The target is a lipocalin/cytosolic fatty-acid binding domain-containing protein from Cytophagales: MIYLTKEEKAKFEVVSHVDLNKYLGKWYEIAHLPFKFEDGCSNITATYTLNNNGSISVLNERMKDGKTKQATGKAKVVDKNSGAKLKVTFFWPFYGDYWIIKLDENYSYSVVGTPNRKFLWILSRTKQIDSELNSELIEFAKSKGFNVDNLIKTSHN

The starting design is a 69-residue minibinder: MKEEIKELAQEVYDYLDKNYPDDINVLAFFNMYVNMINPELSSKEKLIFLFRYLKEEGMLPEFAEKYLQ

This is the structural model for those sequences.
């Protein structure tokens, strides 16, 4: 159950088109599925910038134990048709999947997941989103097979 | 990054992608976490930290075990 075949992963749908220039900039993490390296963190952000050579720089920041922590990484688009499948690394060549599965028409929120449904992030241009939108995004993720009962909300002050 | 470290890292990544594809994202985030707490590490040191994690998780290929001394 926790392992999907290559065929099952290929059926995992992403958004049909992402304008990368509109996707760049800062995103606040509103919620995520739990994993052991984000425990006890708040004010989690990811900032994407396009370099002159076409690569994407990633700045991930958070607050833990009263201290700001950050790491830099690189991302690349791996699906020319949609632009919605990316890979991200903080130590080359150890890439992880970053697949955009729902994206606001005004680029105000984004839902990002992995084909095996183990990772999910709800991102926003604002530190909070209203409860109606939050419920809509959670129901969307649930409809796509993610275990949203385990979602952890990230606080921002 | 030195060429031999690049080659070793690539071999380990290829092994993990083939044998543990569902665990790849954990590794990317492990590396992010290591960078946050140890920003001055060399590429070789980062790889050794990753190898220790992989060994604890039962995912380290045999060819990489000699680097854990």
């Amino acid at each position: 159950m926790i392992y999907l075949t290559k065929e099952e992963k290929a059926k995992f749908e992403v958004v049909s088109h992402v304008d990368l220039n509109k996707y760049l900039g800062k995103w606040y993490e509103i919620a995520h599925l739990p994993f052991k390296f984000e425990d006890g963190c708040s004010n989690i952000t990811a900032t994407y910038t396009l370099n002159n050579n076409g690569s994407i720089s990633v700045l991930n920041e958070r607050m833990k134990d009263g201290k700001t922590k950050q790491a830099t990484g690189k991302a690349k688009v791996v699906d020319k048709n949609s632009g919605a499948k990316l890979k991200v690394t903080f130590f080359w060549p150890f890439y992880g999947d970053y697949w955009i599965i729902k994206l606001d028409e005004n680029y105000s929120y984004s839902v990002v997941g992995t084909p095996n449904r183990k990772f999910l992030w709800i991102l926003s241009r604002t530190k909070q989103i209203d409860s109606e939108l939050n419920s809509e995004l959670i129901e969307f993720a649930k409809s796509k097979g993610f275990n949203v009962d385990n979602l952890i909300k990230t606080s921002h002050n | 990054m030195k060429e031999e470290i690049k080659e070793l890292a690539q071999e380990v990544y290829d092994y993990l992608d083939k044998n543990y594809p569902d665990d790849i994202n954990v590794l990317a985030f492990f590396n992010m976490y290591v960078n946050m707490i140890n920003p001055e590490l060399s590429s070789k040191e980062k790889l050794i930290f990753l190898f220790r994690y992989l060994k604890e998780e039962g995912m380290l290929p045999e060819f990489a075990e000699k680097y854990l001394q």

The site spans target strands and loops rich in aromatic residues. Binder helix 2 lies against target Phe35, Phe37, Phe90, Phe119 and Trp121, with target Asp97 near one end and Asn60, Arg62 and Lys69 near the other. Helices 1 and 3 meet the target loop from Phe91 to Phe94. All structures and effects described here are predictions, and none rests on measurement.

Judged against the starting design, M32Q+I37E confers improved predicted binding. In helix 2, Gln32 keeps the methionine's contact with target Phe90, while its amide turns packing against target Asn60 into a hydrogen bond. Binder Ile37 has no stable partner, whereas Glu37 forms a salt bridge with target Lys69. Both changes plausibly suit this polar patch, and both are carried forward in the new lead.

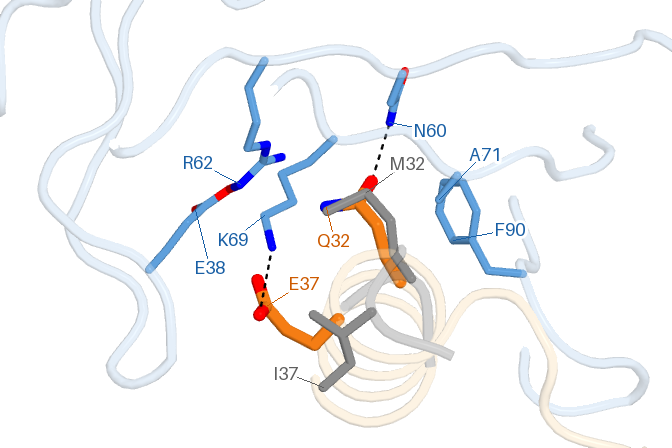
M32Q+I37E near target Asn60, Lys69 and Phe90, with old side chains gray, new ones orange and target residues blue. The close-ups each come from a single predicted structure, whose polar contacts are dashed; a bond that most other predictions lack is treated as absent in the text.

Relative to the current lead, A9H+Y53W is predicted to make a far poorer binder. Ala9 in helix 1 fits against target Pro93 and Phe94; the larger histidine leaves Phe94 for Phe91 and the Trp92 backbone. In helix 3, Trp53 loses the tyrosine's contact with target Phe37. Either loss of aromatic packing could be responsible.

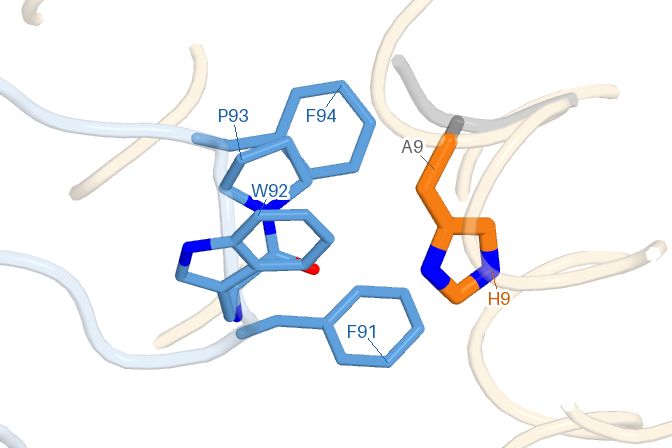
A9H beside target Phe91, Trp92, Pro93 and Phe94.

If M36L+K46E is made, binding is expected to be far poorer. In the current lead, Met36 stretches across the target strands bearing Asn60 and Lys69, and binder Lys46 rests on target Phe91. The variant cannot be placed reliably on the target, so contacts cannot distinguish the effect of the branched leucine from that of the charge reversal.

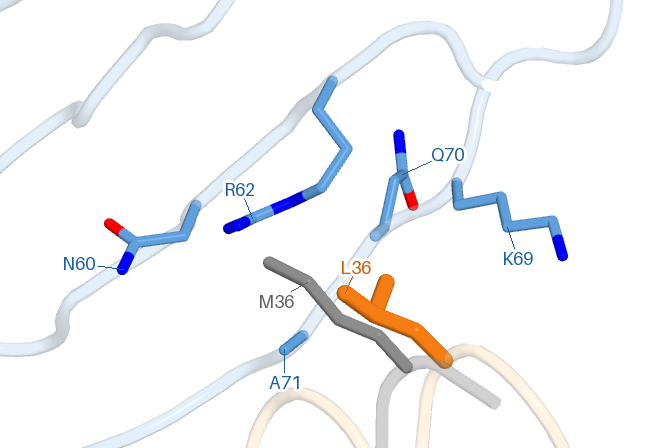
M36L with target Asn60, Arg62, Lys69, Gln70 and Ala71.

In the N25S+V26T+M36F variant, the binder's modelled hold on the target is stronger. Binder Ser25 keeps the asparagine's hydrogen bonds to the side chain and backbone of target Asp97, and binder Thr26, like valine, meets target Phe35 and Phe119. Binder Phe36 covers the same strand residues as methionine, perhaps more snugly with its rigid ring. No change is isolated, and all three pass into the new lead.

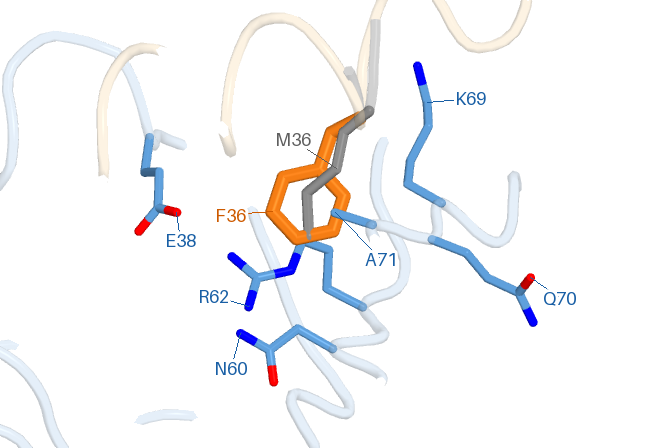
M36F with target Asn60, Arg62, Lys69, Gln70 and Ala71.

With T26W+A28I+F29W, the binder is predicted to grip the target far worse. Binder Phe29 nestles among target Phe35, Val88, Phe90, Phe119 and Trp121, of which tryptophan retains only Phe35. The binder shifts, bringing its Trp26 to target Phe94 and its residue 28 from target Tyr95 to Phe35 and Phe119. The combined bulk probably exceeds the available room.

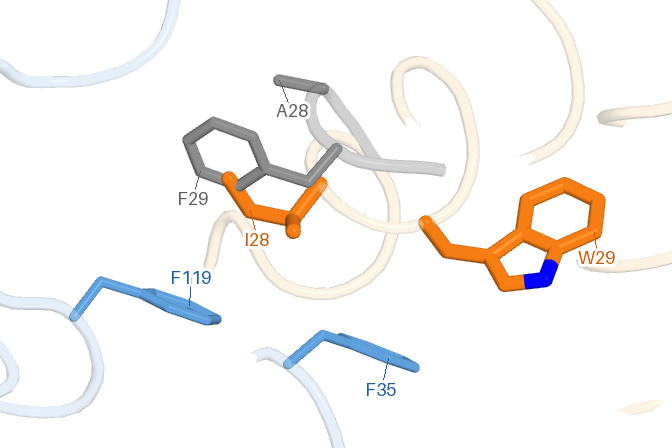
F29W+A28I near target Phe35 and Phe119, with the old binder laid onto the new pose.

Judged against the current lead, F29P+L47T confers greatly diminished predicted binding. Binder Pro29 fails to reach target Val88, Phe90 and Trp121, and binder Thr47 loses the leucine's contact with target Phe94. Both changes remove hydrophobic surface, and proline may also distort helix 2.

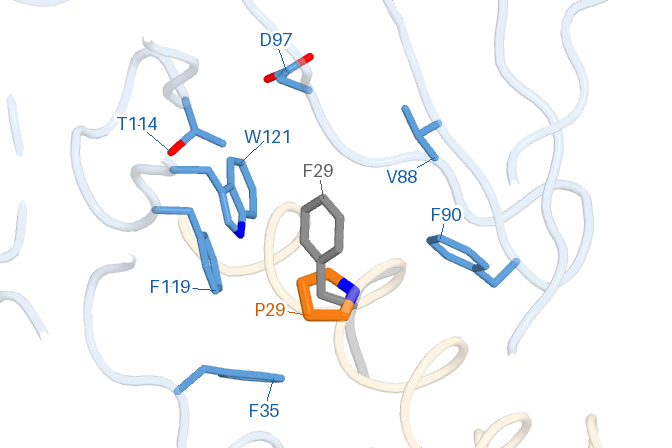
F29P among target Phe35, Val88, Phe90, Phe119 and Trp121.

Relative to the current lead, M1H+A9I+T26V yields a poorer predicted binder. Binder Ile9 gains target Phe91, but binder Val12 and Leu47 lose target Phe94, suggesting that bulk here disturbs neighbouring packing. Binder residues 1 and 26 also give up target Phe91 and Phe35, respectively, so the cost may be shared.

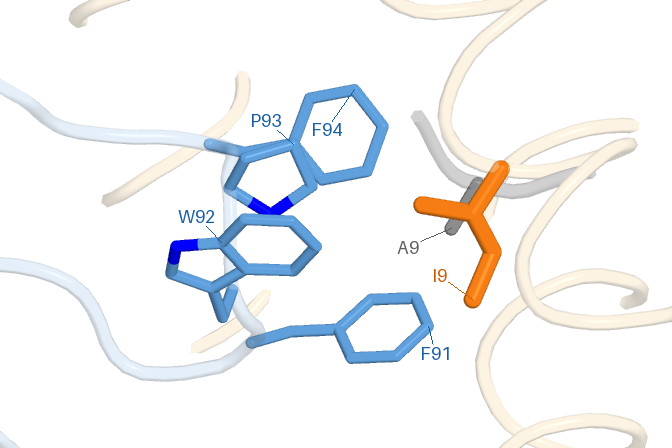
A9I beside target Phe91, Trp92, Pro93 and Phe94.

If S25Y+Q32T is made, computed binding is far poorer. Binder Tyr25 lies against target Lys87, Tyr95 and Asp97 but lacks the serine's hydrogen bond to the Asp97 side chain. The shorter binder Thr32 no longer bonds to target Asn60. The added packing apparently fails to compensate for these polar losses.

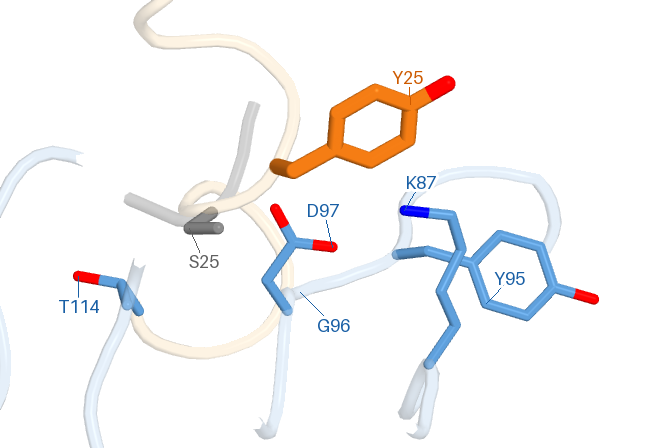
S25Y near target Lys87, Tyr95 and Asp97.

In the F36Y+E37I+S43L variant, the predicted hold is weaker. Binder Tyr36 keeps the ring's contacts and adds target Glu61, while restoring binder Ile37 removes the salt bridge to target Lys69. In helix 3, Leu43 only grazes target Phe91, the serine's partner. The missing charge pair is a plausible cause, though it is not isolated.

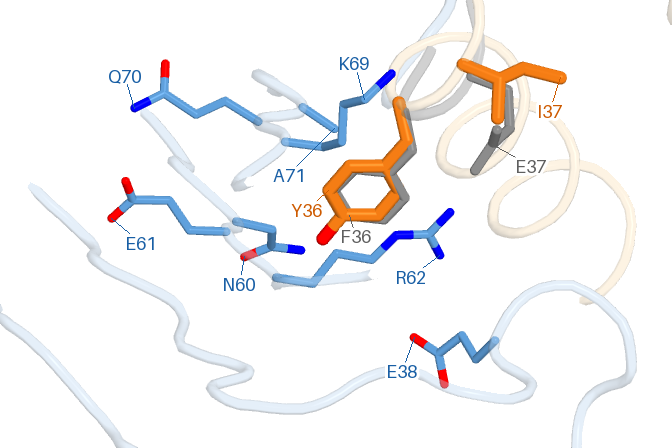
F36Y+E37I near target Glu61, Arg62 and Lys69.

With F36Y+L50P, the binder is expected to grip worse. Its Tyr36 again adds target Glu61, and its Pro50 meets target Phe91 as well as the leucine's partner, Phe94. These contacts do not explain the decline, which may reflect strain from a proline within helix 3.

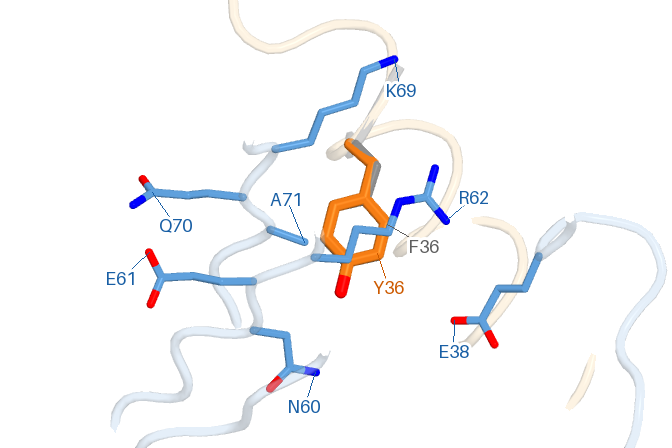
F36Y with target Asn60, Glu61, Arg62 and Lys69.

Judged against the current lead, N35M+F36Y confers essentially no change in predicted binding. Binder Met35 trades the asparagine's hydrogen bond to the target Phe90 backbone for packing against target Ala71, Thr72 and Phe90. Binder Tyr36 keeps the phenylalanine's partners. Both changes seem tolerated, unless their effects cancel, and neither is carried forward.

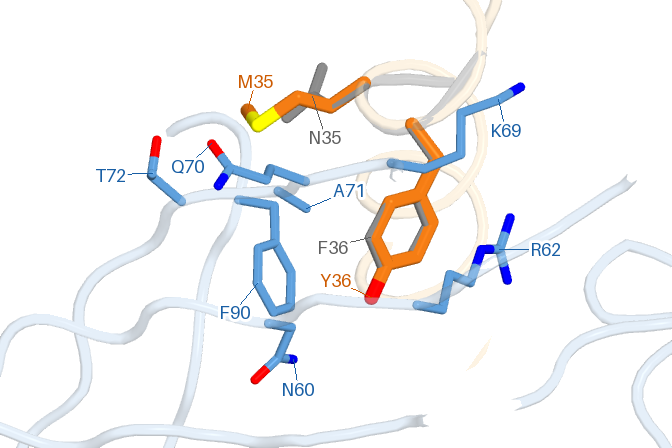
N35M+F36Y near target Arg62, Ala71, Thr72 and Phe90.

Relative to the current lead, S25T+N31L+Y33E makes a roughly equivalent binder in the prediction. Binder Thr25 preserves the hydrogen bonds to target Asp97, and binder Leu31 adds target Phe94 to the existing Phe91 contact. Binder Glu33 stays against target Phe37 and forms a salt bridge with target Arg62, a gain that repulsion from nearby target Glu38 may offset. The lead is retained.

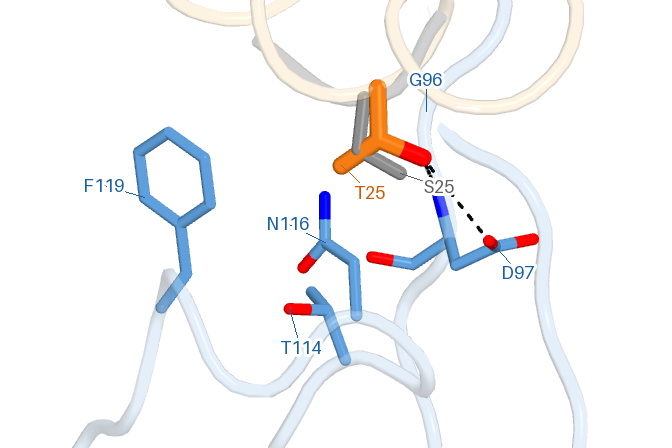
S25T near target Gly96, Asp97, Thr114 and Phe119.

If Y33F+L50M is made, binding is expected to be far poorer. Binder Phe33, lacking the tyrosine's hydroxyl, leaves target Phe37, while binder Met50 stays on target Phe94. The whole binder shifts, and its Thr26 and Phe29 lose target Phe35 and Val88, respectively. Why such conservative changes cost so much is unclear from the contacts.

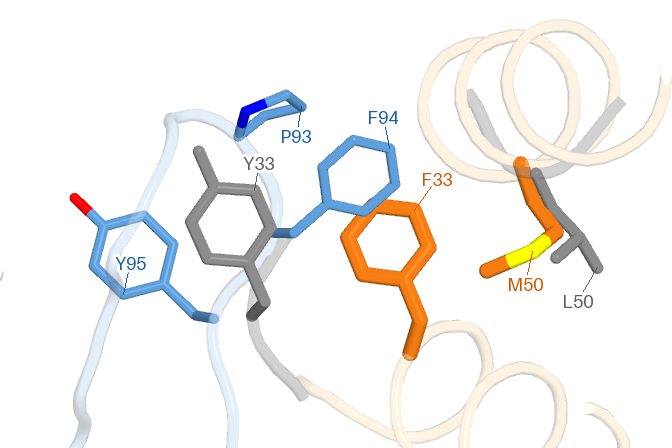
Y33F+L50M with target Pro93, Phe94 and Tyr95, the old binder laid onto the new pose.

In the V12K+Y33I+L47I variant, the computed hold is far weaker. In the current lead, Val12 and Leu47 both touch target Phe94, and binder Tyr33 touches target Phe37. No dependable arrangement emerges for the variant, so the cause is uncertain, although a charged lysine may be ill suited to the hydrophobic surroundings of target Phe94.

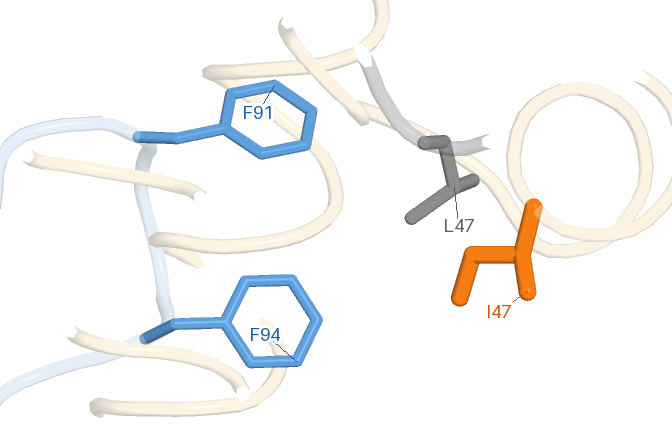
L47I beside target Phe91 and Phe94, with the variant laid onto the earlier design's pose.

With A28E+F29I+L47Y, the modelled grip is far worse. Binder Ile29 loses target Val88 and Phe90, while binder Glu28 brings a charge against target Phe90 and Gly96 in place of the alanine's contact with Tyr95. Binder Tyr47 exchanges target Phe94 for a hydrogen bond to the target Trp92 backbone. Each could weaken the hydrophobic centre of the interface.

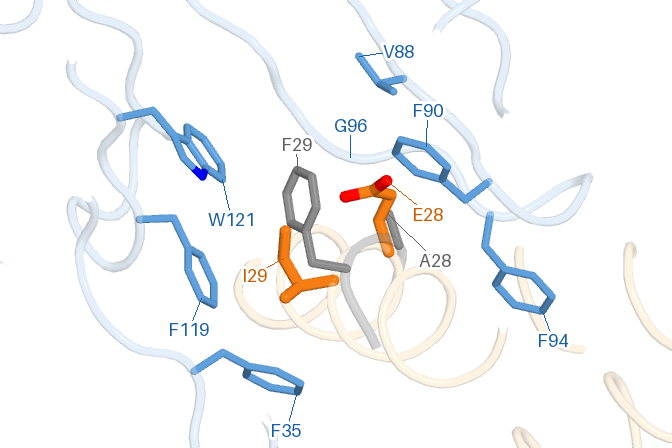
A28E+F29I among target Phe35, Val88, Phe90, Gly96 and Trp121.

Judged against the current lead, D22E+F36H+L50Q leaves predicted binding about the same. Binder Glu22 retains the backbone hydrogen bond to target Asn116, and binder Gln50 keeps target Phe94 while adding Phe91. Binder His36 loses target Asn60 but hydrogen-bonds to target Arg62 and the Ala71 backbone, suggesting that a polar ring also suits these strands. The changes are not adopted.

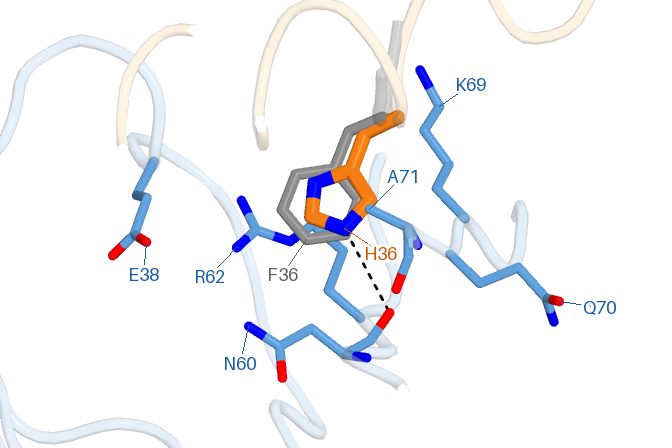
F36H with target Asn60, Arg62, Lys69 and Ala71.

Relative to the current lead, F30L+N31R+K46E is predicted to make a far poorer binder. Binder Leu30 keeps target Phe37 and gains Phe35, while binder Phe29 and Tyr53 lose target Phe35 and Phe37, respectively. Binder Arg31 and Glu46 still touch target Phe91. Rearranged aromatic packing or altered charge may be responsible, and K46E also appears in the earlier, far poorer M36L+K46E design.

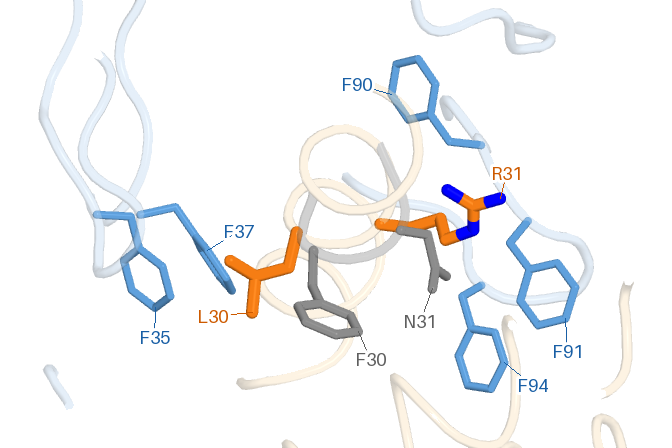
F30L+N31R near target Phe35, Phe37 and Phe91.

If F36W+S43Y is made, binding is expected to be poorer. The larger binder Trp36 leaves target Asn60 and reaches Glu38. Binder Tyr43 adds a hydrogen bond to the target Trp92 backbone, but binder Met1 and Val12 lose target Phe91 and Phe94, respectively. Extra bulk at either position may spoil the fit.

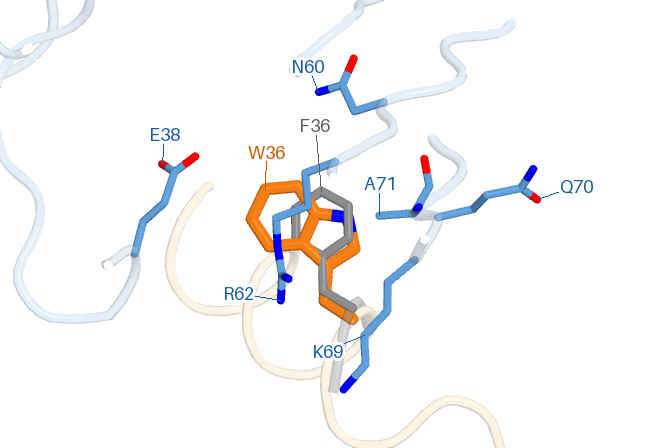
F36W with target Glu38, Asn60, Arg62 and Lys69.

In the Q10S+S43D variant, the predicted hold is essentially unchanged. Binder Gln10 rests against target Trp92, whereas serine only brushes that residue and Pro93. Binder Asp43 maintains the contact with target Phe91. Both positions appear to accept small polar side chains, and the lead stays in place.

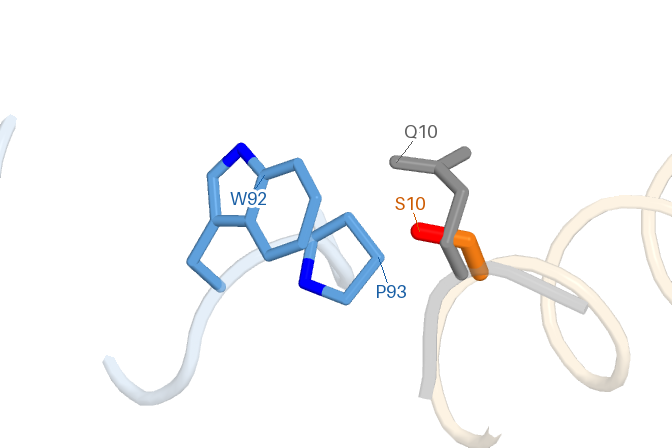
Q10S beside target Trp92 and Pro93.

The best design overall carries N25S+V26T+M32Q+M36F+I37E and is predicted to bind better than the start, with a confidently modelled interface: MKEEIKELAQEVYDYLDKNYPDDISTLAFFNQYVNFENPELSSKEKLIFLFRYLKEEGMLPEFAEKYLQ

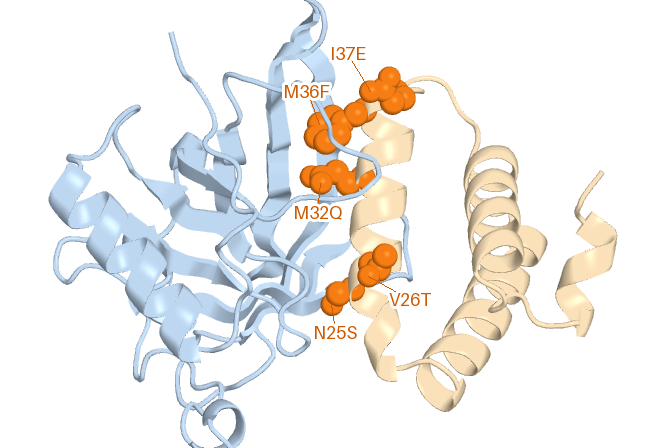
The final complex, with the target pale blue, the binder pale orange and side chains that differ from the start as orange spheres.

The predictions favor a helix 2 with an aromatic centre and polar contacts on either side, although every preference is inferred from changes made in combination. Binder Phe29 fills the hollow lined by target Phe35, Val88, Phe90, Phe119 and Trp121, and designs with tryptophan, proline or isoleucine there all fare far worse. Around it, the favored binder residues are serine or threonine at 25 for target Asp97, glutamine at 32 for target Asn60 and glutamate at 37 for target Lys69. Binder position 36 suits a single ring, with phenylalanine in the best design and tyrosine or histidine apparently tolerated. Binder Phe30, Tyr33 and Tyr53 cover target Phe37, though glutamate can also serve at 33.

Against the target loop from Phe91 to Phe94, the predictions favor keeping the binder's small Ala9, hydrophobic Val12 and Leu47, and Lys46. They disfavor designs that add substantial bulk at binder positions 9, 25, 26, 28 or 43, place lysine at 12 or glutamate at 46, or put proline within the contacting helices.